A lone phenylalanine supplies the only aromatic ring in this binding site on an archaeal MoaD/ThiS family protein. Around it lie aliphatic side chains, prolines, a few acidic residues and a tail ending in two glycines. All structures and binding effects here are predicted by computation, not measured.

Target sequence: MKIKVKILSGGVKEQNLDVTSESTYEEVLESLHINPEIVLVFRGGNPVPLDEKVTPDNVEILRVVTGG

Starting minibinder, 92 residues: GEVRFRIPPGSSVNVTLPLDIPIIVHAVRHERDGRPRVKVLVRAKEGEREYEALLTLTGGSVEVRVSPNIRVTATYDEETGTVRVVARLLPQ

A model of the two together, with the target as the first chain:
């Protein structure tokens, strides 16, 4: 299946991916060389668990630099 | 000044700290390496400055300084399945 991934890390980068329905969001992040520990994935404005299987919905990946 | 609230994982909460400082808090729970992890993202806007901090809860309370003026403590409450958050505006 195809999904569009919007990566938010100061700017916006959009990327179309071919993924299987057996893939998790964590596996998608790893295939993009993104450290899962520093991101949240949003679907429809809600944060989704990284161990959830990917659905045919577009997602946003928010990369976080810890403040403080 | 402080604000206390609870967030179920999978949701987001908008609250306002004293002095009209808006914060947005997101929470998510997932398994990694056979262990549950709860991540809490805090985003705050103080005037034109934006701050963010990510808290990873694996047990016990975690505290982080989101900005020079804002400190957040979060705990995952397994009994209720929610994250308890205390957001404090520090005196200057």
């Amino acid at each position: 299946m195809k999904i569009k991934v919007k990566i938010l890390s100061g700017g916006v980068k959009e990327q179309n991916l071919d993924v299987t329905s057996e893939s998790t969001y964590e596996e998608v992040l790893e295939s993009l060389h993104i450290n899962p520990e520093i991101v949240l994935v949003f679907r429809g404005g809600n944060p989704v668990p990284l161990d959830e299987k990917v659905t045919p919905d577009n997602v946003e990946i928010l990369r976080v630099v810890t403040g403080g | 000044g402080e604000v206390r609230f609870r967030i179920p994982p999978g949701s987001s909460v908008n609250v306002t700290l004293p002095l009209d400082i808006p914060i947005i808090v997101h929470a998510v729970r997932h398994e990694r390496d056979g262990r549950p992890r709860v991540k809490v993202l805090v985003r705050a806007k103080e005037g034109e400055r934006e701050y963010e901090a990510l808290l990873t809860l694996t047990g016990g309370s975690v505290e982080v300084r989101v900005s020079p003026n804002i400190r957040v403590t979060a705990t995952y409450d397994e009994e209720t399945g929610t994250v308890r958050v205390v957001a404090r505006l520090l005196p200057q």

The binder meets the target with three strands. On strand 3, H26 touches that phenylalanine, target F42, while V28 and H30 cover target P47 through L50. Binder L41 on strand 4 and L54 on strand 5 both reach target V64. Each trial makes substitutions in the template, the best binder so far.

## Trial 1: Positions 27 and 54

With A27L/L54K, predicted affinity falls sharply. Binder A27 only grazes target P47, whereas L54 rests against target I38 and V64. The variant cannot be placed reliably on the target, so its contacts are unknown. Putting a charge against nonpolar side chains is a plausible cause, although A27L may contribute.

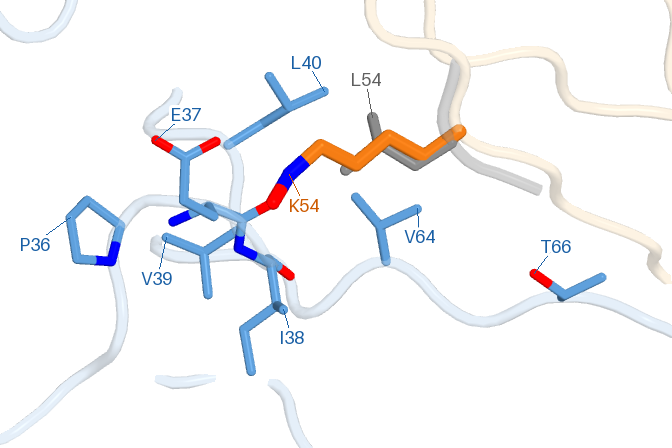
L54K near target I38, L40 and V64, with the old side chain gray, the new one orange and target residues blue. Dashes in these pictures mark polar contacts in a single prediction; the text goes by what most predictions agree on, which may be fewer bonds.

## Trial 2: Positions 26, 31 and 66

H26W/E31Y/V66S leaves predicted affinity about level, and the template stands. The larger ring at binder position 26 keeps target F42 and adds P47. Binder Y31 preserves a backbone hydrogen bond to target D51, and position 66 stays out of contact. Elsewhere, binder S12 gains contacts with target P47 while E52 loses those with target V64 and V65, so gains and losses may cancel.

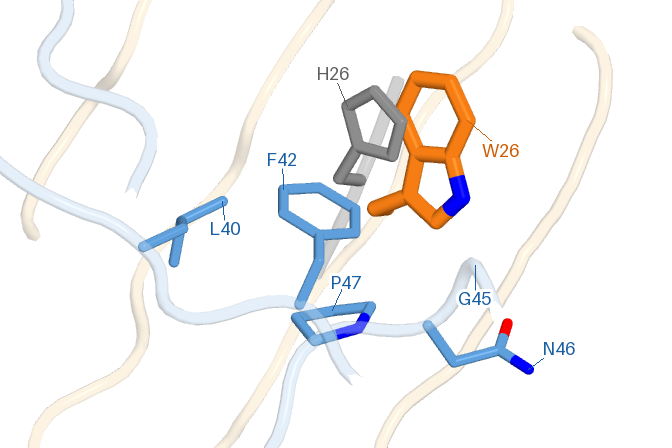
H26W beside target F42 and P47.

## Trial 3: Positions 11 and 41

Predicted affinity falls steeply with S11I/L41I. Binder S11 hardly reaches target P47, but L41 sits against target L40 and V64. Isoleucine is similarly nonpolar but branches closer to the backbone, so its shape may fit poorly there. With two substitutions and no dependable model of the complex, this remains a guess.

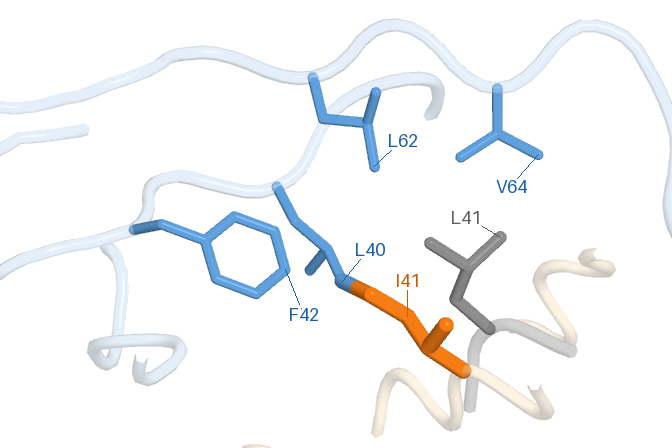
L41I among target L40, F42, L62 and V64.

## Trial 4: Positions 37 and 39

The pair R37H/K39R makes predicted affinity fall. On strand 4, binder R37 forms a salt bridge with target E37, and K39 donates hydrogen bonds to the backbone of target P36 and V39. Histidine is shorter and mostly neutral, while arginine presents a broader tip than lysine. Either could disturb these interactions, but the variant's placement is uncertain.

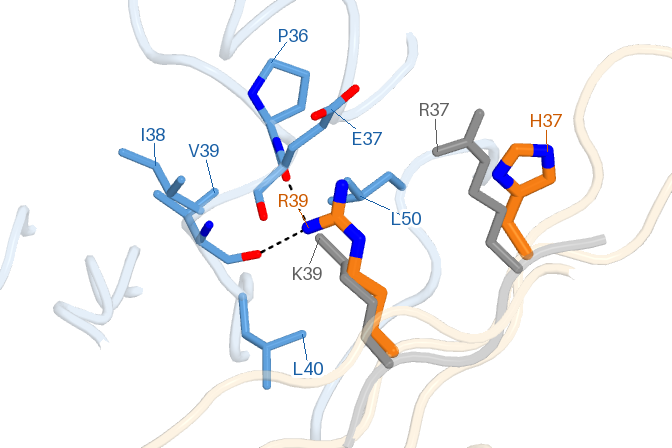
R37H/K39R near target P36, E37 and V39.

## Trial 5: Position 31

With E31I, predicted affinity rises, and the variant becomes the template. The hydrogen bond to target D51 survives because it uses the binder's backbone. Binder S12 and N14 gain hydrogen bonds to the backbone of target P47 and G45, respectively, while E52 loses one to target V65. Removing a negative charge near an aspartate may help, as may isoleucine's preference for strands. Tyrosine also removes that charge in trial 2 without a net gain, though alongside other substitutions.

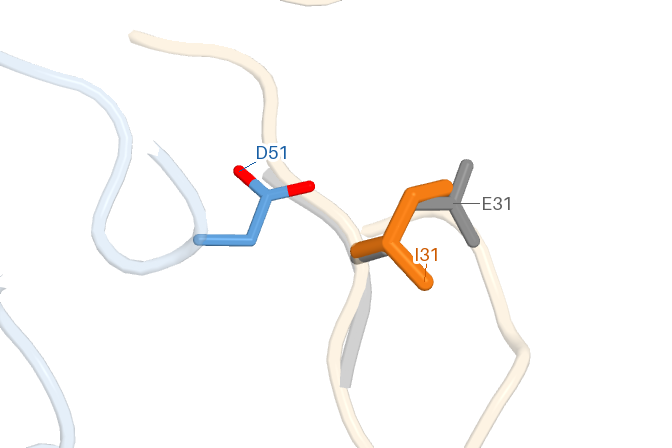
E31I next to target D51.

## Trial 6: Positions 39, 52 and 54

K39I/E52W/L54Q brings a large fall in predicted affinity. In the template, binder K39 bonds to the target backbone, E52 touches target V64, and L54 covers target I38, V39, L40 and V64. Isoleucine cannot make lysine's side-chain hydrogen bonds, tryptophan adds bulk, and glutamine brings polarity to a nonpolar patch. No credible complex emerges to show which matters most.

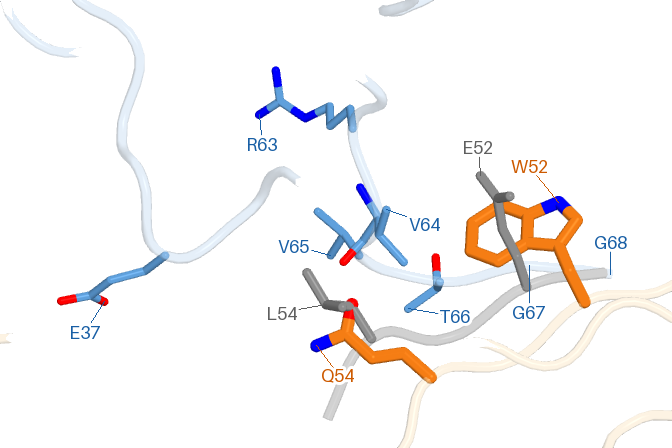
E52W/L54Q along target R63 through G68.

## Trial 7: Positions 30 and 39

Predicted affinity rises with H30Y/K39Q, and both are carried forward. Binder Y30 retains histidine's contacts with target P49 and L50 and extends to D51. Binder Q39 still bonds to the backbone of target P36 and V39, so those bonds need no positive charge, though it no longer touches target E37. The gain could come from the broader ring, the neutral amide or both.

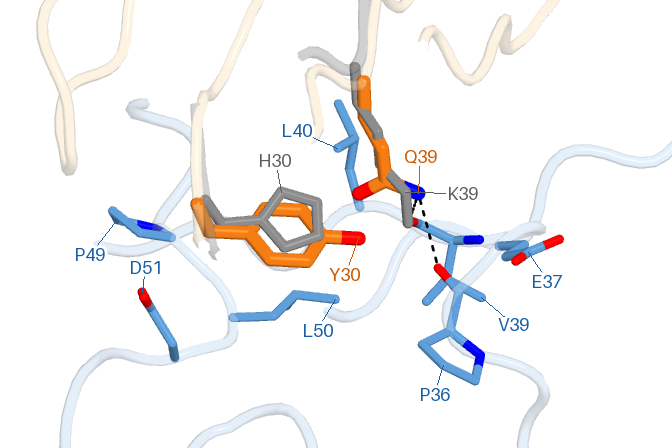
H30Y/K39Q with target P36, V39, P49, L50 and D51.

## Trial 8: Positions 26 and 65

After H26T/R65F, predicted affinity rises, giving a new template. Binder position 26 trades target F42 for P47, and F65 on strand 6 only brushes the target's tail, much as arginine does. Binder S12 and N14 actually lose contacts. Threonine and phenylalanine both suit strands, but the contacts do not explain the gain.

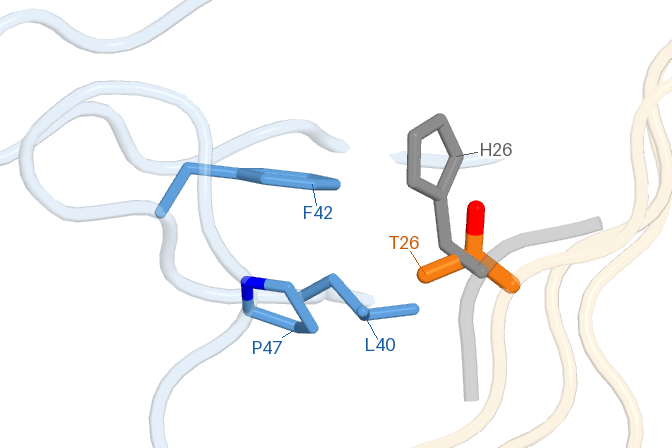
H26T near target L40, F42 and P47.

## Trial 9: Positions 32, 41 and 65

For R32Y/L41A/F65L, predicted affinity falls a long way. Binder Y32 touches target E26 and P36 but cannot reproduce arginine's salt bridge to E26. Binder A41 keeps target L40 yet no longer reaches V64, and L65 loses the faint contact with the tail. The missing charge pair and a gap in the nonpolar packing are both likely costs.

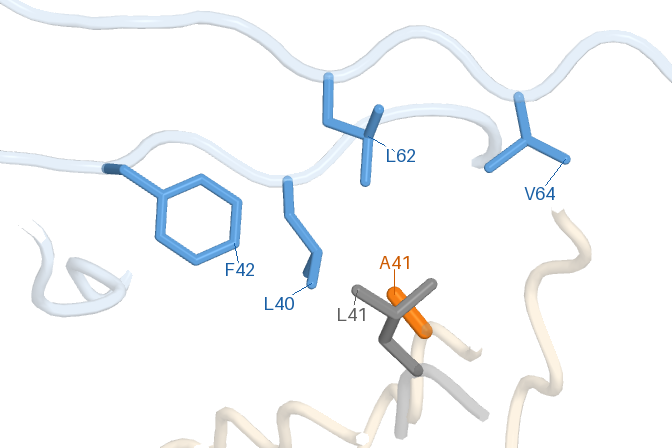
L41A facing target L40, F42, L62 and V64.

## Trial 10: Position 54

L54F produces a steep fall in predicted affinity. The ring keeps leucine's partners, target I38, V39, L40 and V64, and adds E37. However, the backbone hydrogen bond to target T66 disappears, and binder E52 and A53 lose their packing against target V64 and T66. This single substitution suggests that being nonpolar is not enough: a bulky, flat ring may push strand 5 away from the tail.

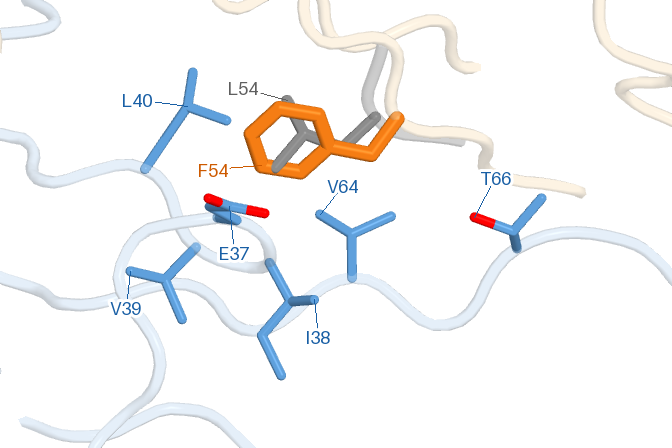
L54F against target I38, L40, V64 and T66.

## Trial 11: Positions 52 and 64

Predicted affinity falls with E52L/V64N. Binder E52 lies against target V64 and shares a backbone hydrogen bond with target G67, whereas L52 merely skims the surface. Binder N64 gains a hydrogen bond to target T66, but binder L54 loses its own. The new bond apparently fails to make up for the looser fit of strand 5.

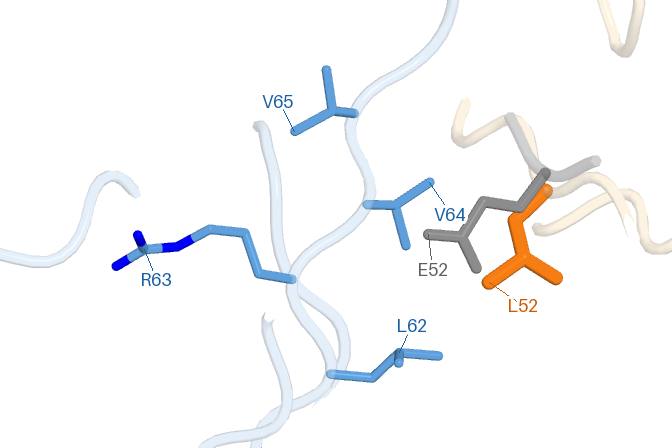
E52L beside target L62 through V65.

## Trial 12: Positions 43, 62 and 65

With R43Q/V62K/F65R, predicted affinity rises, and all three enter the template. Unlike valine, binder K62 reaches the backbone of target G68, the terminal residue. Binder positions 43 and 65 remain marginal. Backbone pairing shifts from binder E52 with target G67 to binder L54 with target T66, and L41 adds target F42 and L62. A better-held tail is a reasonable explanation, though no substitution is tested alone.

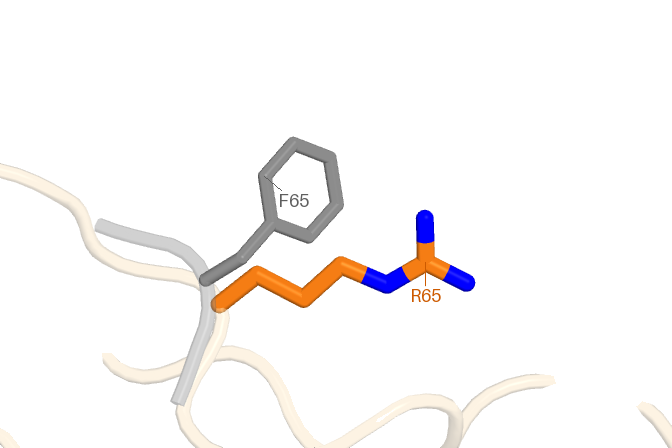
F65R, with no target residue close enough to draw.

## Trial 13: Positions 30, 54 and 56

Y30V/L54Q/T56N makes predicted affinity fall sharply. In the template, binder Y30 spans target P49 through D51, L54 covers the nonpolar patch, and the backbones of L54 and T56 pair with the tail. The variant has no trustworthy bound structure. As in trial 6, a polar residue at position 54 is suspect, but shrinking Y30 or replacing T56 could also hurt.

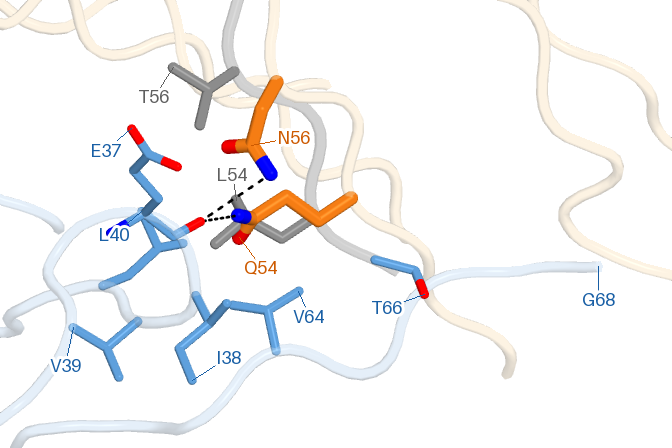
L54Q/T56N near target I38, V64, T66 and G68.

## Trial 14: Position 73

Predicted affinity falls with T73R. Neither residue at this strand 7 position makes lasting contact with the target, yet binder L41 loses target F42. The effect may be indirect; the contacts do not show how it arises.

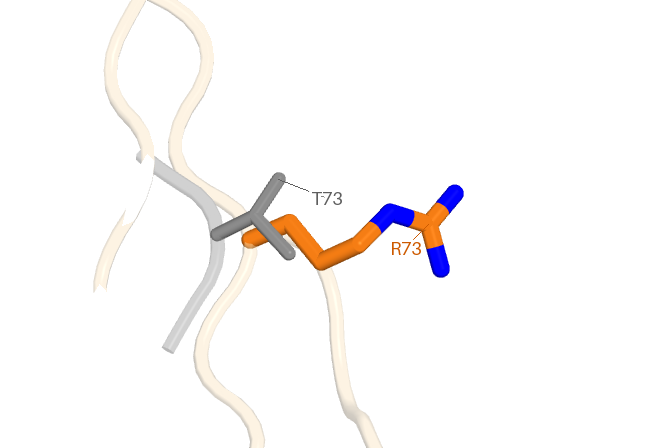
T73R, with no target residue within drawing range.

## Trial 15: Positions 7 and 70

I7V/I70V leaves predicted affinity essentially unchanged and is not kept. These binder positions, on strands 1 and 7, stay out of contact, and trimming one carbon from each appears to be tolerated.

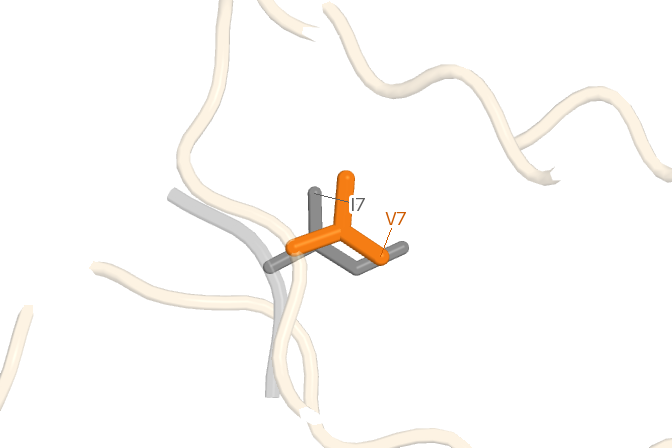
I7V, with no target residue near enough to show.

## Trial 16: Positions 33, 37 and 51

With D33K/R37V/Y51F, predicted affinity holds about steady, so the template stays. None of these positions engages the target consistently before or after; binder R37 has already lost its starting salt bridge. New contacts elsewhere, including a salt bridge from binder R32 to target E37, bring no clear benefit.

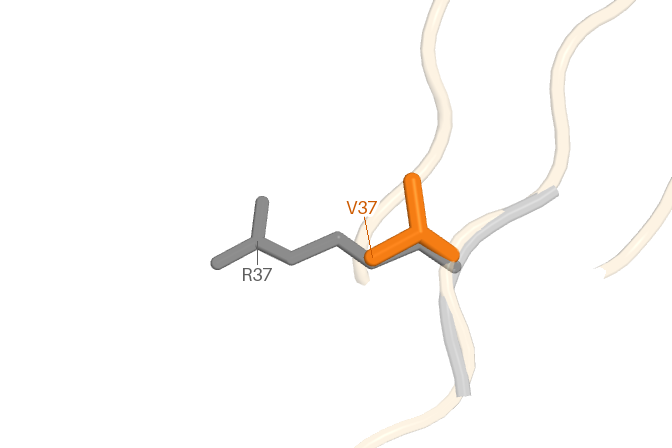
R37V, too far from target residues for any to be drawn.

## Trial 17: Position 24

I24R makes little difference to predicted affinity and is not adopted. Although it lies on binder strand 3, neither side chain has a persistent target partner, which probably explains the tolerance of a new charge.

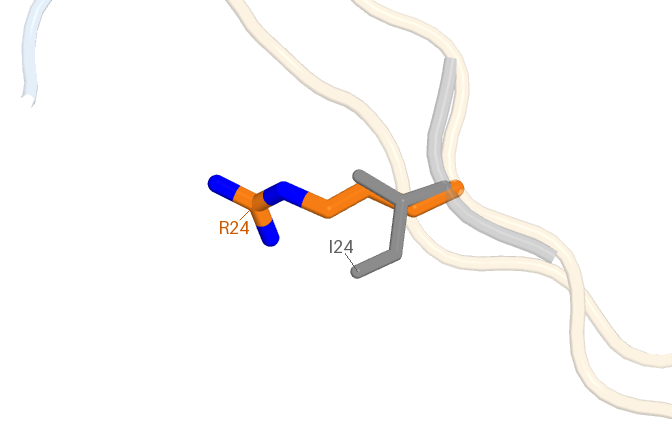
I24R, with no target residue close enough to appear.

## Trial 18: Positions 56, 57 and 89

Predicted affinity falls with T56Y/L57I/L89V. Binder Y56 leans against target E37 but gives up threonine's backbone hydrogen bond to target G68. Binder L54 also loses its backbone bonds to target T66 and G68. Positions 57 and 89 stay out of contact, so release of the tail is the likeliest cost.

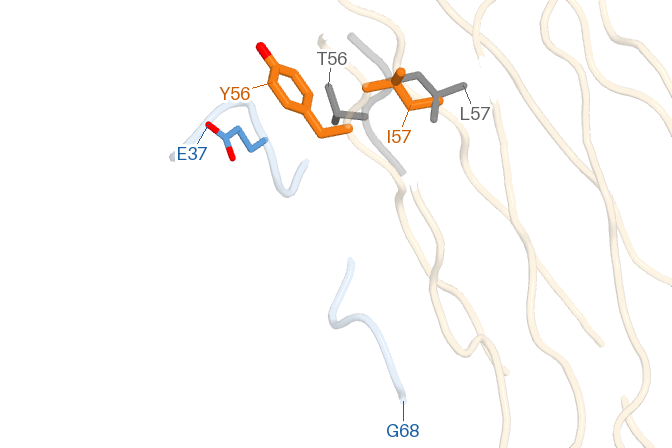
T56Y/L57I beside target E37 and G68.

## Trial 19: Positions 56 and 75

With T56Y/T75R, predicted affinity falls. Binder Y56 again exchanges target G68 for E37, while position 75 stays off the interface. Binder L54 loses its bond to target T66, and L41 loses target F42 and L62. Two falls with different companions implicate T56Y without isolating it.

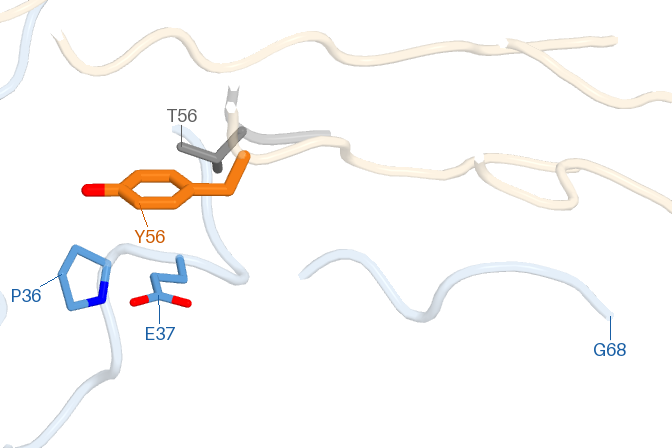
T56Y near target P36, E37 and G68.

## What the predictions favor

The best design is the template from trial 12, with predicted affinity far above the start and a confidently modelled interface. It carries H26T/H30Y/E31I/K39Q/R43Q/V62K, with position 65 back to arginine.

Final sequence: GEVRFRIPPGSSVNVTLPLDIPIIVTAVRYIRDGRPRVQVLVQAKEGEREYEALLTLTGGSKEVRVSPNIRVTATYDEETGTVRVVARLLPQ

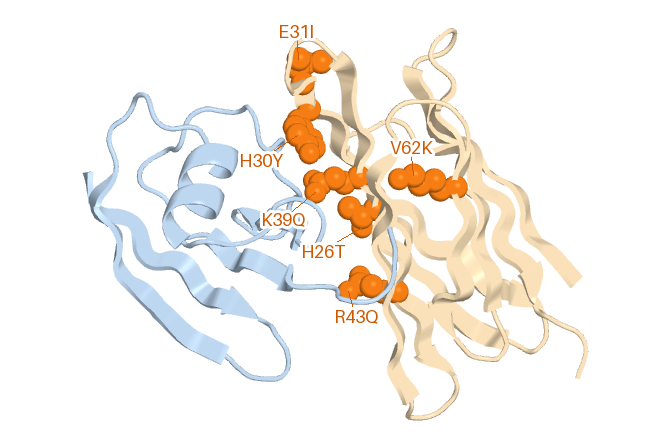
The final complex, with the target pale blue, the binder pale orange and side chains that differ from the start as orange spheres.

The predictions favor leucines at binder positions 41 and 54, covering the nonpolar patch around target L40 and V64. Every variant replacing either loses much predicted affinity, although only L54F is tested alone. On strand 3, compact T26 and V28 and aromatic Y30 cover target P47 through D51, and isoleucine is preferred to glutamate at position 31.

Around this center, the favored binder offers polar partners: R32 for the charge of target E26, Q39 for the backbone of target P36 and V39, and K62 for target G68. The backbones of binder L54 and T56 hold the target's tail. The predictions argue against polar or aromatic residues at position 54, smaller or beta-branched ones at 41, and substitutions at 52 or 56 that loosen the pairing with that tail.